# Reading a nanobody interface on type II secretion system protein I

The target is type II secretion system protein I from *Serratia marcescens*, a part of the machinery that many Gram-negative bacteria use to export proteins. The sequence shown may be only one domain of it. The binder is a nanobody, and its residues are numbered straight along the chain rather than by an antibody numbering scheme.

Target sequence: MRSLSAIEAKTVALWVADNQLTLLQLDPRPPTLAWHSGTTVMAGETWHWRYRGRETSDAGMRAIAIEVRRDPQDRNALVEMLTYRALP

Starting nanobody: QVQLQESGGGLVQAGGSLRLSCVASGRTSSNTLNVWFRQAPGKERKFVAAIGRMLISYAESVKGRFTISRDNAKNTVHLQMNSLKPEDTAVYYCHSRDYDTQEFYWGKGTQVTVSS

Computed backbone of the complex, before any changes:
Amino acid sequence: MRSLSAIEAKTVALWVADNQLTLLQLDPRPPTLAWHSGTTVMAGETWHWRYRGRETSDAGMRAIAIEVRRDPQDRNALVEMLTYRALP
Amino acid sequence: QVQLQESGGGLVQAGGSLRLSCVASGRTSSNTLNVWFRQAPGKERKFVAAIGRMLISYAESVKGRFTISRDNAKNTVHLQMNSLKPEDTAVYYCHSRDYDTQEFYWGKGTQVTVSS
Repeated sequence: MRSLSAIEAKTVALWVADNQLTLLQLDPRPPTLAWHSGTTVMAGETWHWRYRGRETSDAGMRAIAIEVRRDPQDRNALVEMLTYRALP
Repeated sequence: QVQLQESGGGLVQAGGSLRLSCVASGRTSSNTLNVWFRQAPGKERKFVAAIGRMLISYAESVKGRFTISRDNAKNTVHLQMNSLKPEDTAVYYCHSRDYDTQEFYWGKGTQVTVSS
């Protein structure tokens, strides 16, 4: 059994987040305002991600919030970020 | 198979600016996640900034002062560091992960020293 260093964990979590955002960009439907959760196996561990749409002051734009955790019970995500996409 | 080389470090006074570059050579790919880390003497290596396919992310301590960018034509990632502070003093390392092969690479680092 191997444990990831903090650097490795951060790097893999960033990779997981970027991959999920890429998949969301390919979906023509913007994410809803509800949290959507899932897992990805990477570097021998299970990573817990969730994302949701968030309203912005621009009705033509939706924010996407994404979080990635190694332990789903952690209060703080290893990655927490916001990106944006245009609404149809 | 890929080598990463950082450059652009040096000695600079507080409030100054530096621009770091990380050049990839060998069997390079543009389909990568690229990350800058830094390590102060006696401290753990810490995240600074990342750029991926869709992601740009910064450590809270550098937001608004540092900007990461990528020039795929030159296989180069940059870190523009403005409003430098003595606490930014560290060796800065670039790191790259290839989305297709899942291989990862580290550069040897470049020293940044910010004097008061």

Every structure and every outcome described here comes from computer prediction, not from an experiment, so whether any of these designs really binds is unknown.

## The site at the outset

The starting nanobody is modelled against a largely helical surface of the target. Along it, greasy residues (I7, L14, W15, A17, L21) mix with polar or charged ones (K10, T11, D18, T22, Q25), and the target's M81 lies nearby on a strand.

All three binder loops take part. In CDR1, L33 rests against the target's L14 and W15. In CDR2, R53, M54 and L55 gather around the target's D18, with L55 also reaching L14, A17 and M81. In CDR3, H95 and R97 touch the target's T11, while Y99 meets W15 and D18. Framework residues F37, R45, F47 and W106 cover the end near the target's I7 and K10.

Each variant below is compared with the reference, meaning the best design so far. The starting nanobody is the first reference.

## One position from each loop

Q: L33 sits in CDR1, facing the target's L14 and W15. What happens with the mutation L33H?

A: Predicted binding is far weaker, and the reference stays as it is. L33 offers a purely greasy side chain to two greasy target residues. With H33 the model finds no placement it trusts, so no new contacts can be read. A likely reason is that histidine is more polar than this pocket favors.

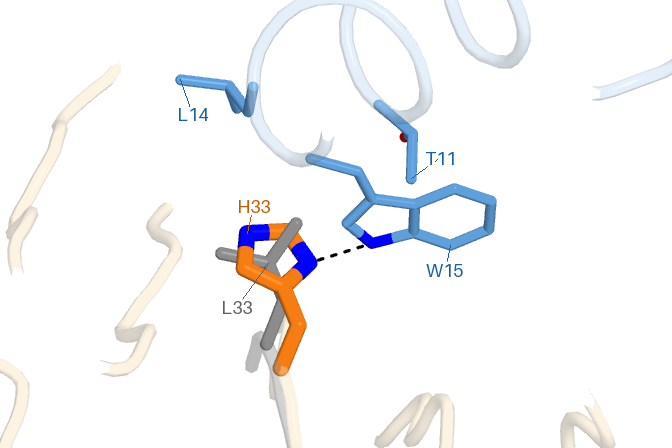
L33H in close-up, with the old side chain in gray, the new one in orange and the target's T11, L14 and W15 in blue. In every panel, a dashed line is a polar contact in that particular model; the text follows the consensus of the predictions, so the two can differ.

Q: Y99 sits in CDR3. What does Y99H do?

A: The variant ranks lower, a plain predicted loss, and is not carried forward. Y99 lies against the target's W15 and D18 and also hydrogen-bonds to D18. The pose with H99 is too uncertain to say which of these contacts survive. Perhaps the smaller, more polar ring is a poorer partner for W15.

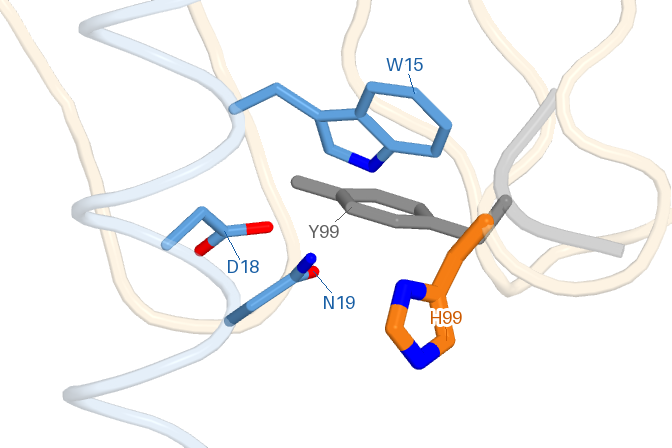
Y99H in close-up, with the target's W15, D18 and N19.

Q: M54 sits in CDR2, near the target's L21, T22 and Q25. What does M54H do?

A: The modelled interface deteriorates badly, so M54 remains. In the reference, the M54 side chain lies along L21, T22 and Q25 of the target, while its backbone hydrogen-bonds to D18. The model gives no reliable position for H54. The bulk of a ring may be hard to accommodate here, though no contacts are available to confirm it.

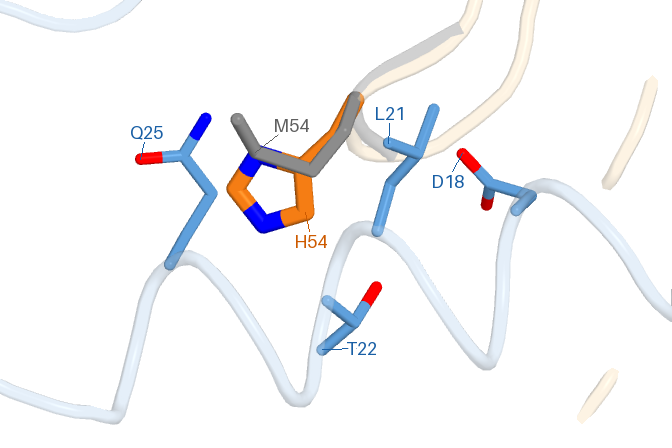
M54H in close-up, with the target's D18, L21, T22 and Q25.

## Positions 53 and 97 together

Q: R53 is in CDR2 and R97 is in CDR3. What does the double mutation R53T + R97F do?

A: Predicted binding is far stronger, and this variant becomes the new reference, carrying T53 and F97 forward. R53 starts with a salt bridge to the target's D18, a hydrogen bond to N19 and a backbone hydrogen bond to D18; T53 keeps only the backbone bond. R97 touches T11 alone, whereas F97 covers the target's T11, V12, W15 and M42. Nearby, L33 now also reaches T11, H95 hydrogen-bonds to T11, and Q102 moves from W15 to M42, while Y99 loses its packing on D18. The broader greasy contact at 97 probably helps, but the mutations arrive together, so the gain cannot be divided between them.

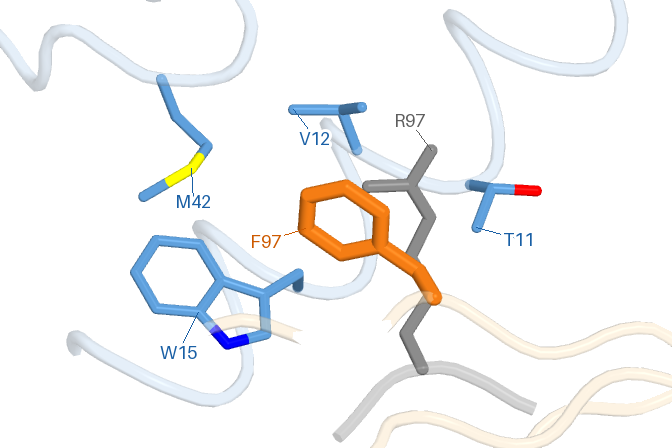
R97F in close-up, with the target's T11, V12, W15 and M42.

## The aromatic side chains of CDR3

Q: F104, also in CDR3, lies against the target's L4, E8, T11 and V12 in the reference. What does F104T do?

A: This is a large predicted loss, and F104 stays. T104 keeps no lasting contact with the target. Around it, F97 lets go of V12 and Q102 loses a hydrogen bond to the backbone of A43, although V35 now packs on L14 and Y99 regains D18. Threonine is probably too small to replace the ring.

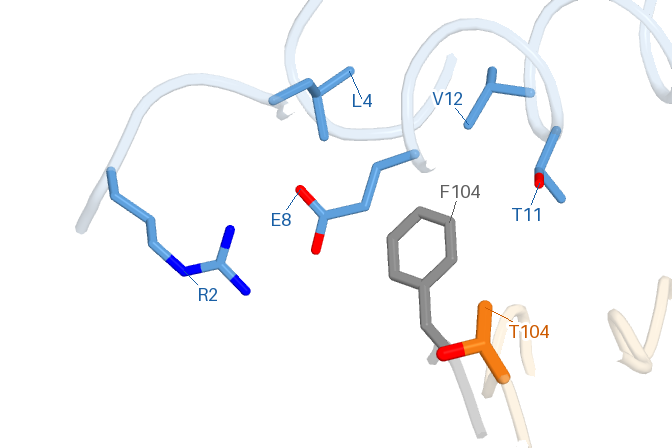
F104T in close-up, with the target's R2, L4, E8, T11 and V12.

Q: What if position 104 keeps an aromatic ring but gains a hydroxyl group, as in F104Y?

A: The variant ranks far lower, and the reference is unchanged. F104 and Y104 differ only by that hydroxyl, yet the model no longer settles on a dependable pose. The added polar group may not suit a spot lined by the target's L4 and V12, but the contacts cannot show this directly.

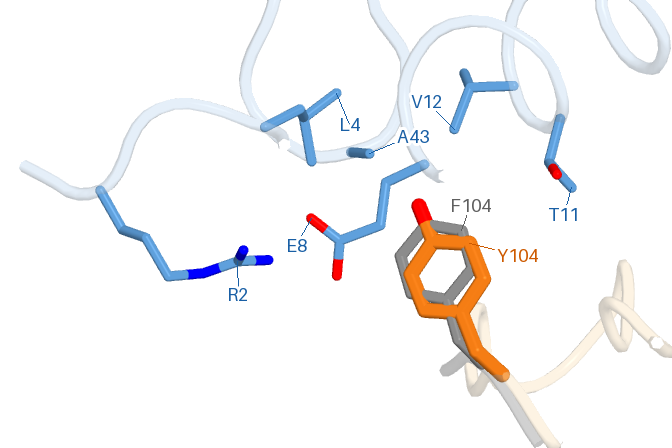
F104Y in close-up, with the target's R2, L4, E8, T11, V12 and A43.

Q: F97 is now part of the reference. What does F97S do?

A: Predicted binding falls sharply, so F97 is retained. The phenylalanine spans the target's T11, V12, W15 and M42; S97 only grazes T11. Q102 swings back to W15, giving up M42 and its bond to the backbone of A43, and H95 loses its hydrogen bond to T11. A small polar side chain seems unable to cover this greasy patch. Because this mutation stands alone, it shows that the reference depends on F97, though not how much of the earlier gain F97 supplied.

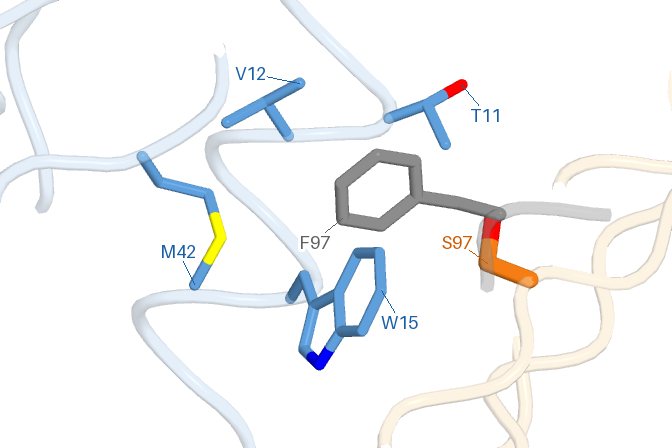
F97S in close-up, with the target's T11, V12, W15 and M42.

Q: What does F104S do?

A: The modelled interface deteriorates severely, and the mutation is dropped. F104 covers L4, E8, T11 and V12 of the target, and no trustworthy arrangement emerges for S104. As with threonine, the likely problem is a side chain too small to fill the space of a phenylalanine.

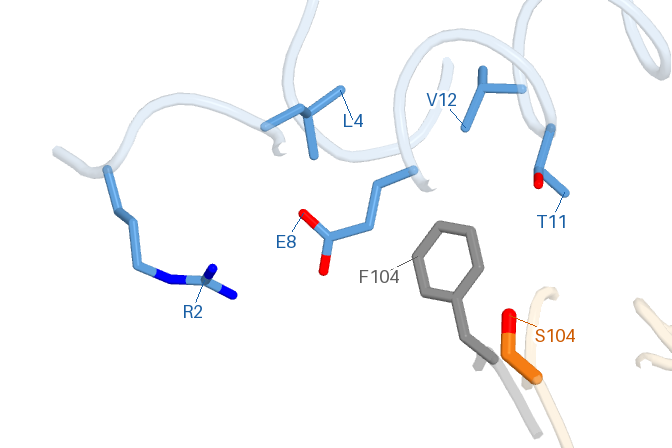
F104S in close-up, with the target's R2, L4, E8, T11 and V12.

## The greasy centre of CDR1 and CDR2

Q: L55 in CDR2 touches the target's L14, A17, D18 and M81. What does trimming it by L55A do?

A: There is a large predicted loss, and L55 stays. A55 keeps the backbone hydrogen bond to D18 and still meets M81, now with L21, but its contacts with L14 and A17 are gone. S57 gains contact with M81 and a hydrogen bond to the backbone of E80, while F97 loses M42 and Q102 loses the backbone of A43. The simplest inference is that alanine leaves too little greasy surface.

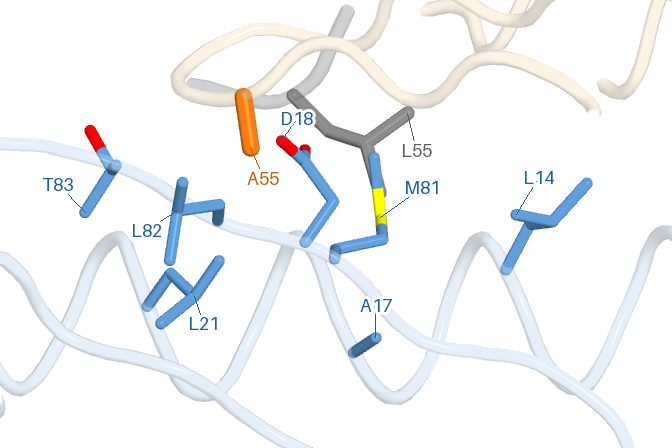
L55A in close-up, with the target's L14, A17, D18, L21, M81, L82 and T83.

Q: L33 in CDR1 now touches the target's T11 as well as L14 and W15. What does L33R do?

A: The variant ranks far below the reference and is not kept. The computed pose for R33 is too unsure to reveal any contacts. Placing a long, charged side chain against L14 and W15 is probably costly, in line with the loss seen for histidine.

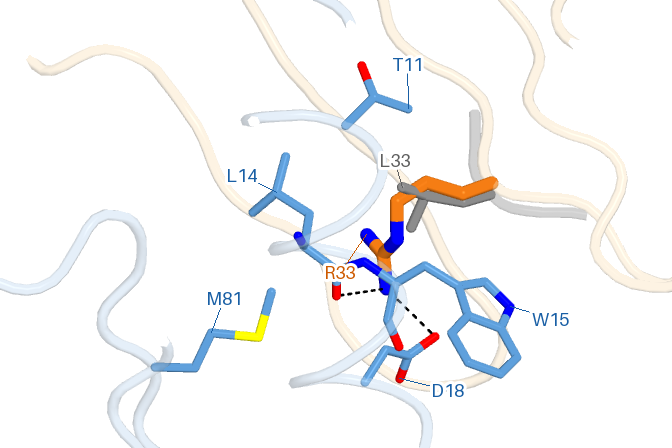
L33R in close-up, with the target's T11, L14, W15, D18 and M81.

Q: What does a tyrosine at each of two positions do, in L33Y + F104Y?

A: Predicted binding is again much weaker, so L33 and F104 remain. L33 loses its defined place against T11, L14 and W15, and F104 its place against L4, E8, T11 and V12, since neither tyrosine is positioned with confidence. F104Y alone is already far worse, so this pair says little about L33Y by itself.

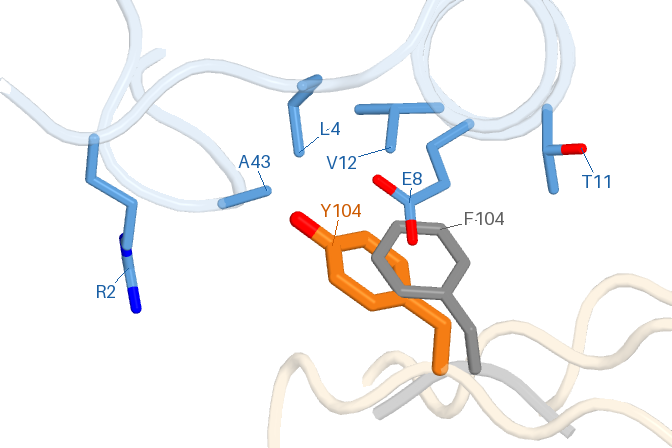
F104Y, from the double variant, in close-up with the target's R2, L4, E8, T11, V12 and A43.

Q: What does a long, positively charged side chain do at position 55, in L55R?

A: The prediction shows a large loss, and the reference stands. L55 sits among the target's L14, A17, D18 and M81, and R55 has no convincing placement there. Having the acidic D18 close by does not rescue arginine; its charge and size probably clash with the greasy surroundings.

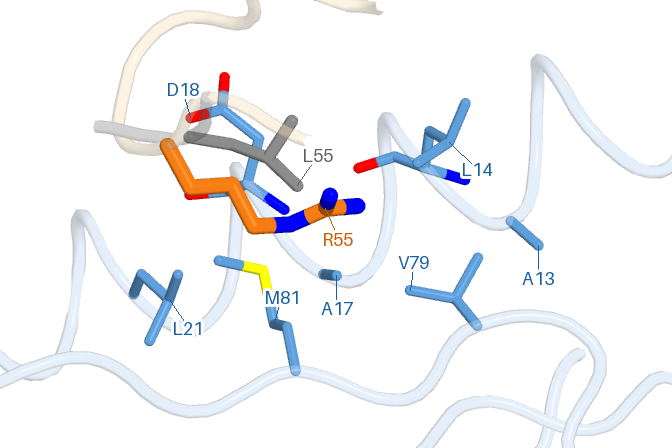
L55R laid onto the earlier design's pose, with the target's A13, L14, A17, D18, L21, V79 and M81.

Q: What does the smaller, mildly polar side chain of L55T do?

A: Predicted binding is weaker, a plain loss, and L55 is kept. T55 holds the backbone hydrogen bond to D18, adds a side-chain hydrogen bond to the same residue, and packs on D18, L21 and M81. It gives up L14 and A17, and neighbouring M54 loses L21. The extra hydrogen bond apparently does not repay the lost greasy contact.

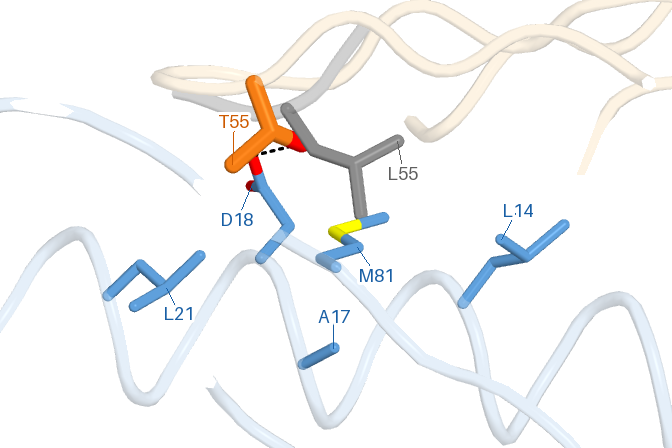
L55T in close-up, with the target's L14, A17, D18, L21 and M81.

Q: What does L33A + G52R do, trimming CDR1 while adding a charge to CDR2?

A: The modelled interface is far poorer, and neither mutation is carried forward. L33 contacts T11, L14 and W15, while G52 merely brushes the target's D18. The model commits to no position for A33 or R52. Lost greasy surface at 33 could contribute, but the two effects cannot be separated.

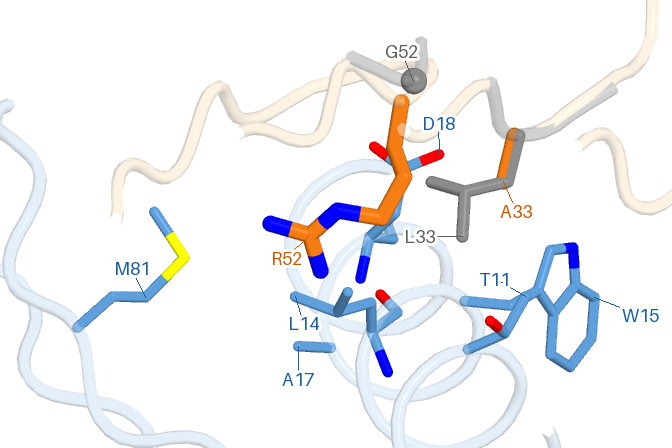
L33A + G52R laid onto the earlier design's pose, with the target's T11, L14, W15, A17, D18 and M81.

## The polar edge of CDR2 and the W15 contact

Q: M54 returns to the bench, now beside T53. What does M54S do?

A: The variant ranks higher, a plain predicted gain, and becomes the new reference with S54 added to T53 and F97. The backbone hydrogen bond to D18 persists, as does packing on L21 and T22. The side chain exchanges its packing on Q25 for hydrogen bonds to T22 and Q25 of the target. A small polar residue seems well matched to these polar neighbours.

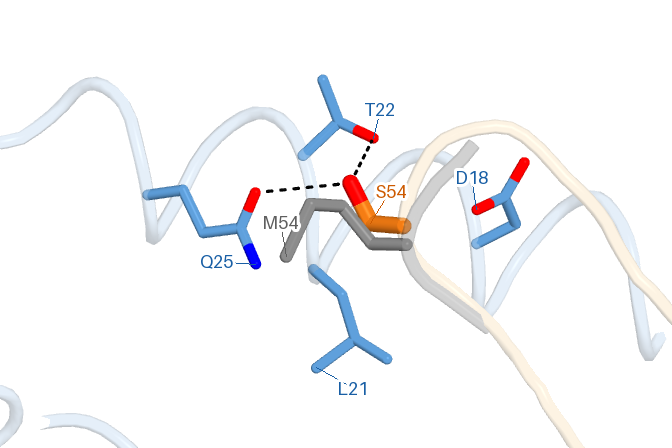
M54S in close-up, with the target's D18, L21, T22 and Q25.

Q: V35 in CDR1 only skims the target's T11, and Y99 in CDR3 packs on W15. What does V35P + Y99F do?

A: Predicted binding is weaker, so V35 and Y99 remain. P35 skims T11 just as V35 does, and F99 keeps W15 while adding M42. On contacts alone the variant looks no poorer, so the listed contacts do not explain the loss, and it cannot be pinned on either mutation.

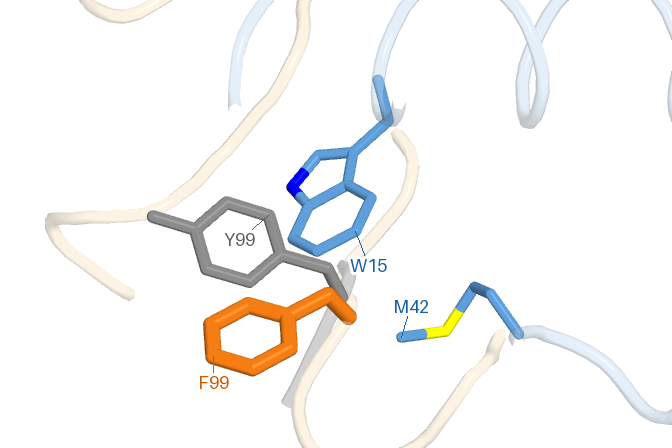
Y99F in close-up, with the target's W15 and M42.

Q: What does Y99P do on its own?

A: The modelled interface improves, and P99 joins T53, S54 and F97 in the new reference. Y99 touches W15; P99 touches W15 and M42, and N31 in CDR1 gains a backbone hydrogen bond to W15. A compact, nonpolar residue appears to suit this pair of greasy target residues, although F99 also reached them within a weaker double variant.

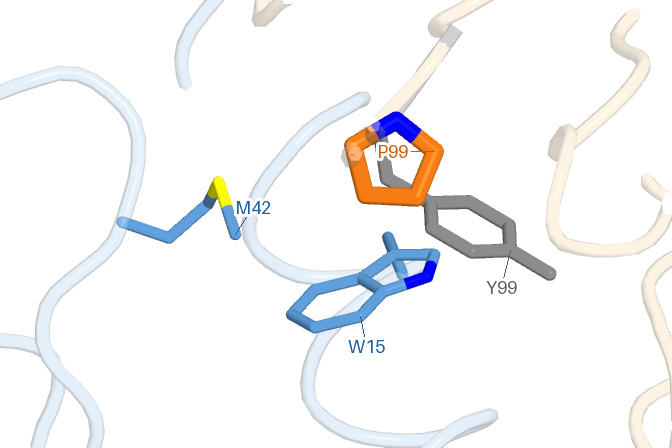
Y99P in close-up, with the target's W15 and M42.

## Charge at 104 and the outskirts of CDR2

Q: The target's E8 is acidic and lies beside F104. What does F104R do?

A: The variant ranks lower, a plain predicted loss, and F104 stays. R104 does form a salt bridge with E8 and still packs on L4 and E8, and S54 gains a hydrogen bond to Q25. Against that, contact with T11 and V12 disappears, and the new positive charge sits close to the target's R2. Repulsion from R2 and the missing greasy contact plausibly outweigh the salt bridge.

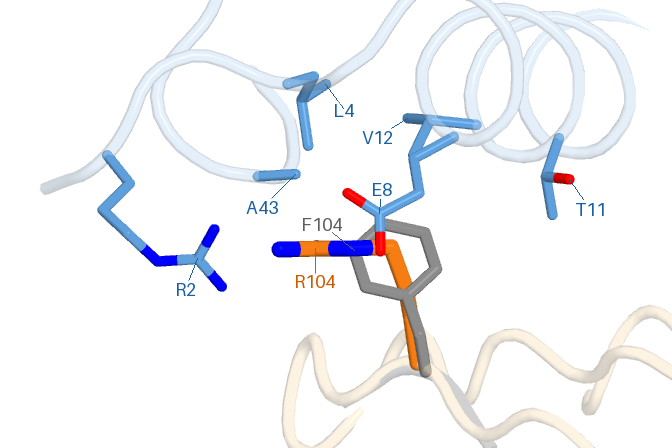
F104R in close-up, with the target's R2, L4, E8, T11, V12 and A43.

Q: I56 in CDR2 lies at the margin, hardly meeting the target's M81. What does I56L do?

A: Predicted binding is essentially unchanged, and the reference stays as it is. L56 meets M81 as faintly as I56 does, and N31 loses its backbone hydrogen bond to W15. Swapping greasy residues of the same size at a spot with so little contact would be expected to matter little.

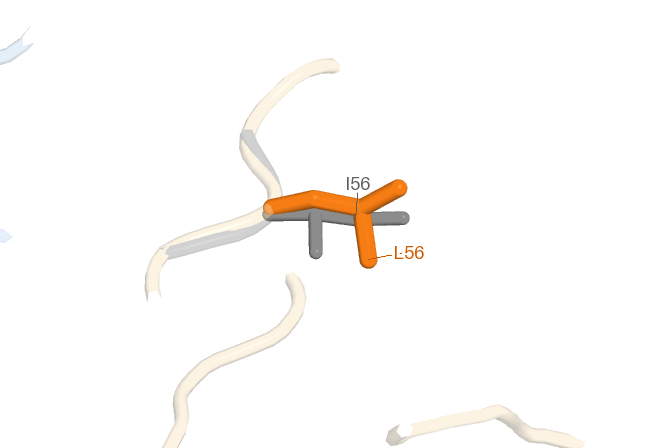
I56L in close-up, where no target residue is close enough to be drawn.

## The best design and what the target wants

The best design overall is the reference that carries R53T + R97F + M54S + Y99P. It ranks far above the starting nanobody, and its interface is modelled with confidence.

Final nanobody: QVQLQESGGGLVQAGGSLRLSCVASGRTSSNTLNVWFRQAPGKERKFVAAIGTSLISYAESVKGRFTISRDNAKNTVHLQMNSLKPEDTAVYYCHSFDPDTQEFYWGKGTQVTVSS

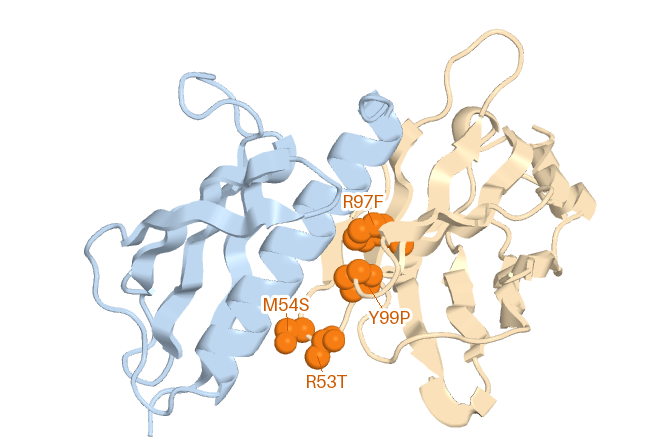
The whole final complex, with the target in pale blue, the binder in pale orange, and the side chains that differ from the start as orange spheres.

The predictions favor a binder that lays greasy side chains along the target's helical surface and keeps polar ones for its edge. Binder position 33 favors leucine against the target's T11, L14 and W15; histidine and arginine each cost heavily, while alanine and tyrosine were tried only alongside other mutations. Position 55 also favors leucine, which reaches L14, A17 and M81. Alanine, threonine and arginine all lose there, even when a hydrogen bond to D18 remains or is added.

In CDR3, positions 97 and 104 favor phenylalanine. F97 covers T11, V12, W15 and M42, and serine is a poor substitute. F104 covers L4, E8, T11 and V12, and it tolerates neither smaller residues, nor tyrosine's hydroxyl, nor arginine's charge near R2. Position 99 favors compact proline against W15 and M42 over tyrosine. Histidine loses to tyrosine there, and phenylalanine remains unresolved because it came with V35P.

At the polar edge, position 54 favors small, hydrogen-bonding serine near T22 and Q25, not bulkier histidine. Threonine at 53 belongs to the best design, but its own effect was never separated from that of F97. Framework residues F37, R45, F47 and W106 contact I7, K10 or L14 throughout and were never varied, so their importance is only presumed.

What to avoid, on these predictions, is charge or extra polarity in the greasy centre, and small side chains where a leucine or phenylalanine fills space. A new hydrogen bond or salt bridge is not enough by itself: T55 and R104 each gain one and still rank lower.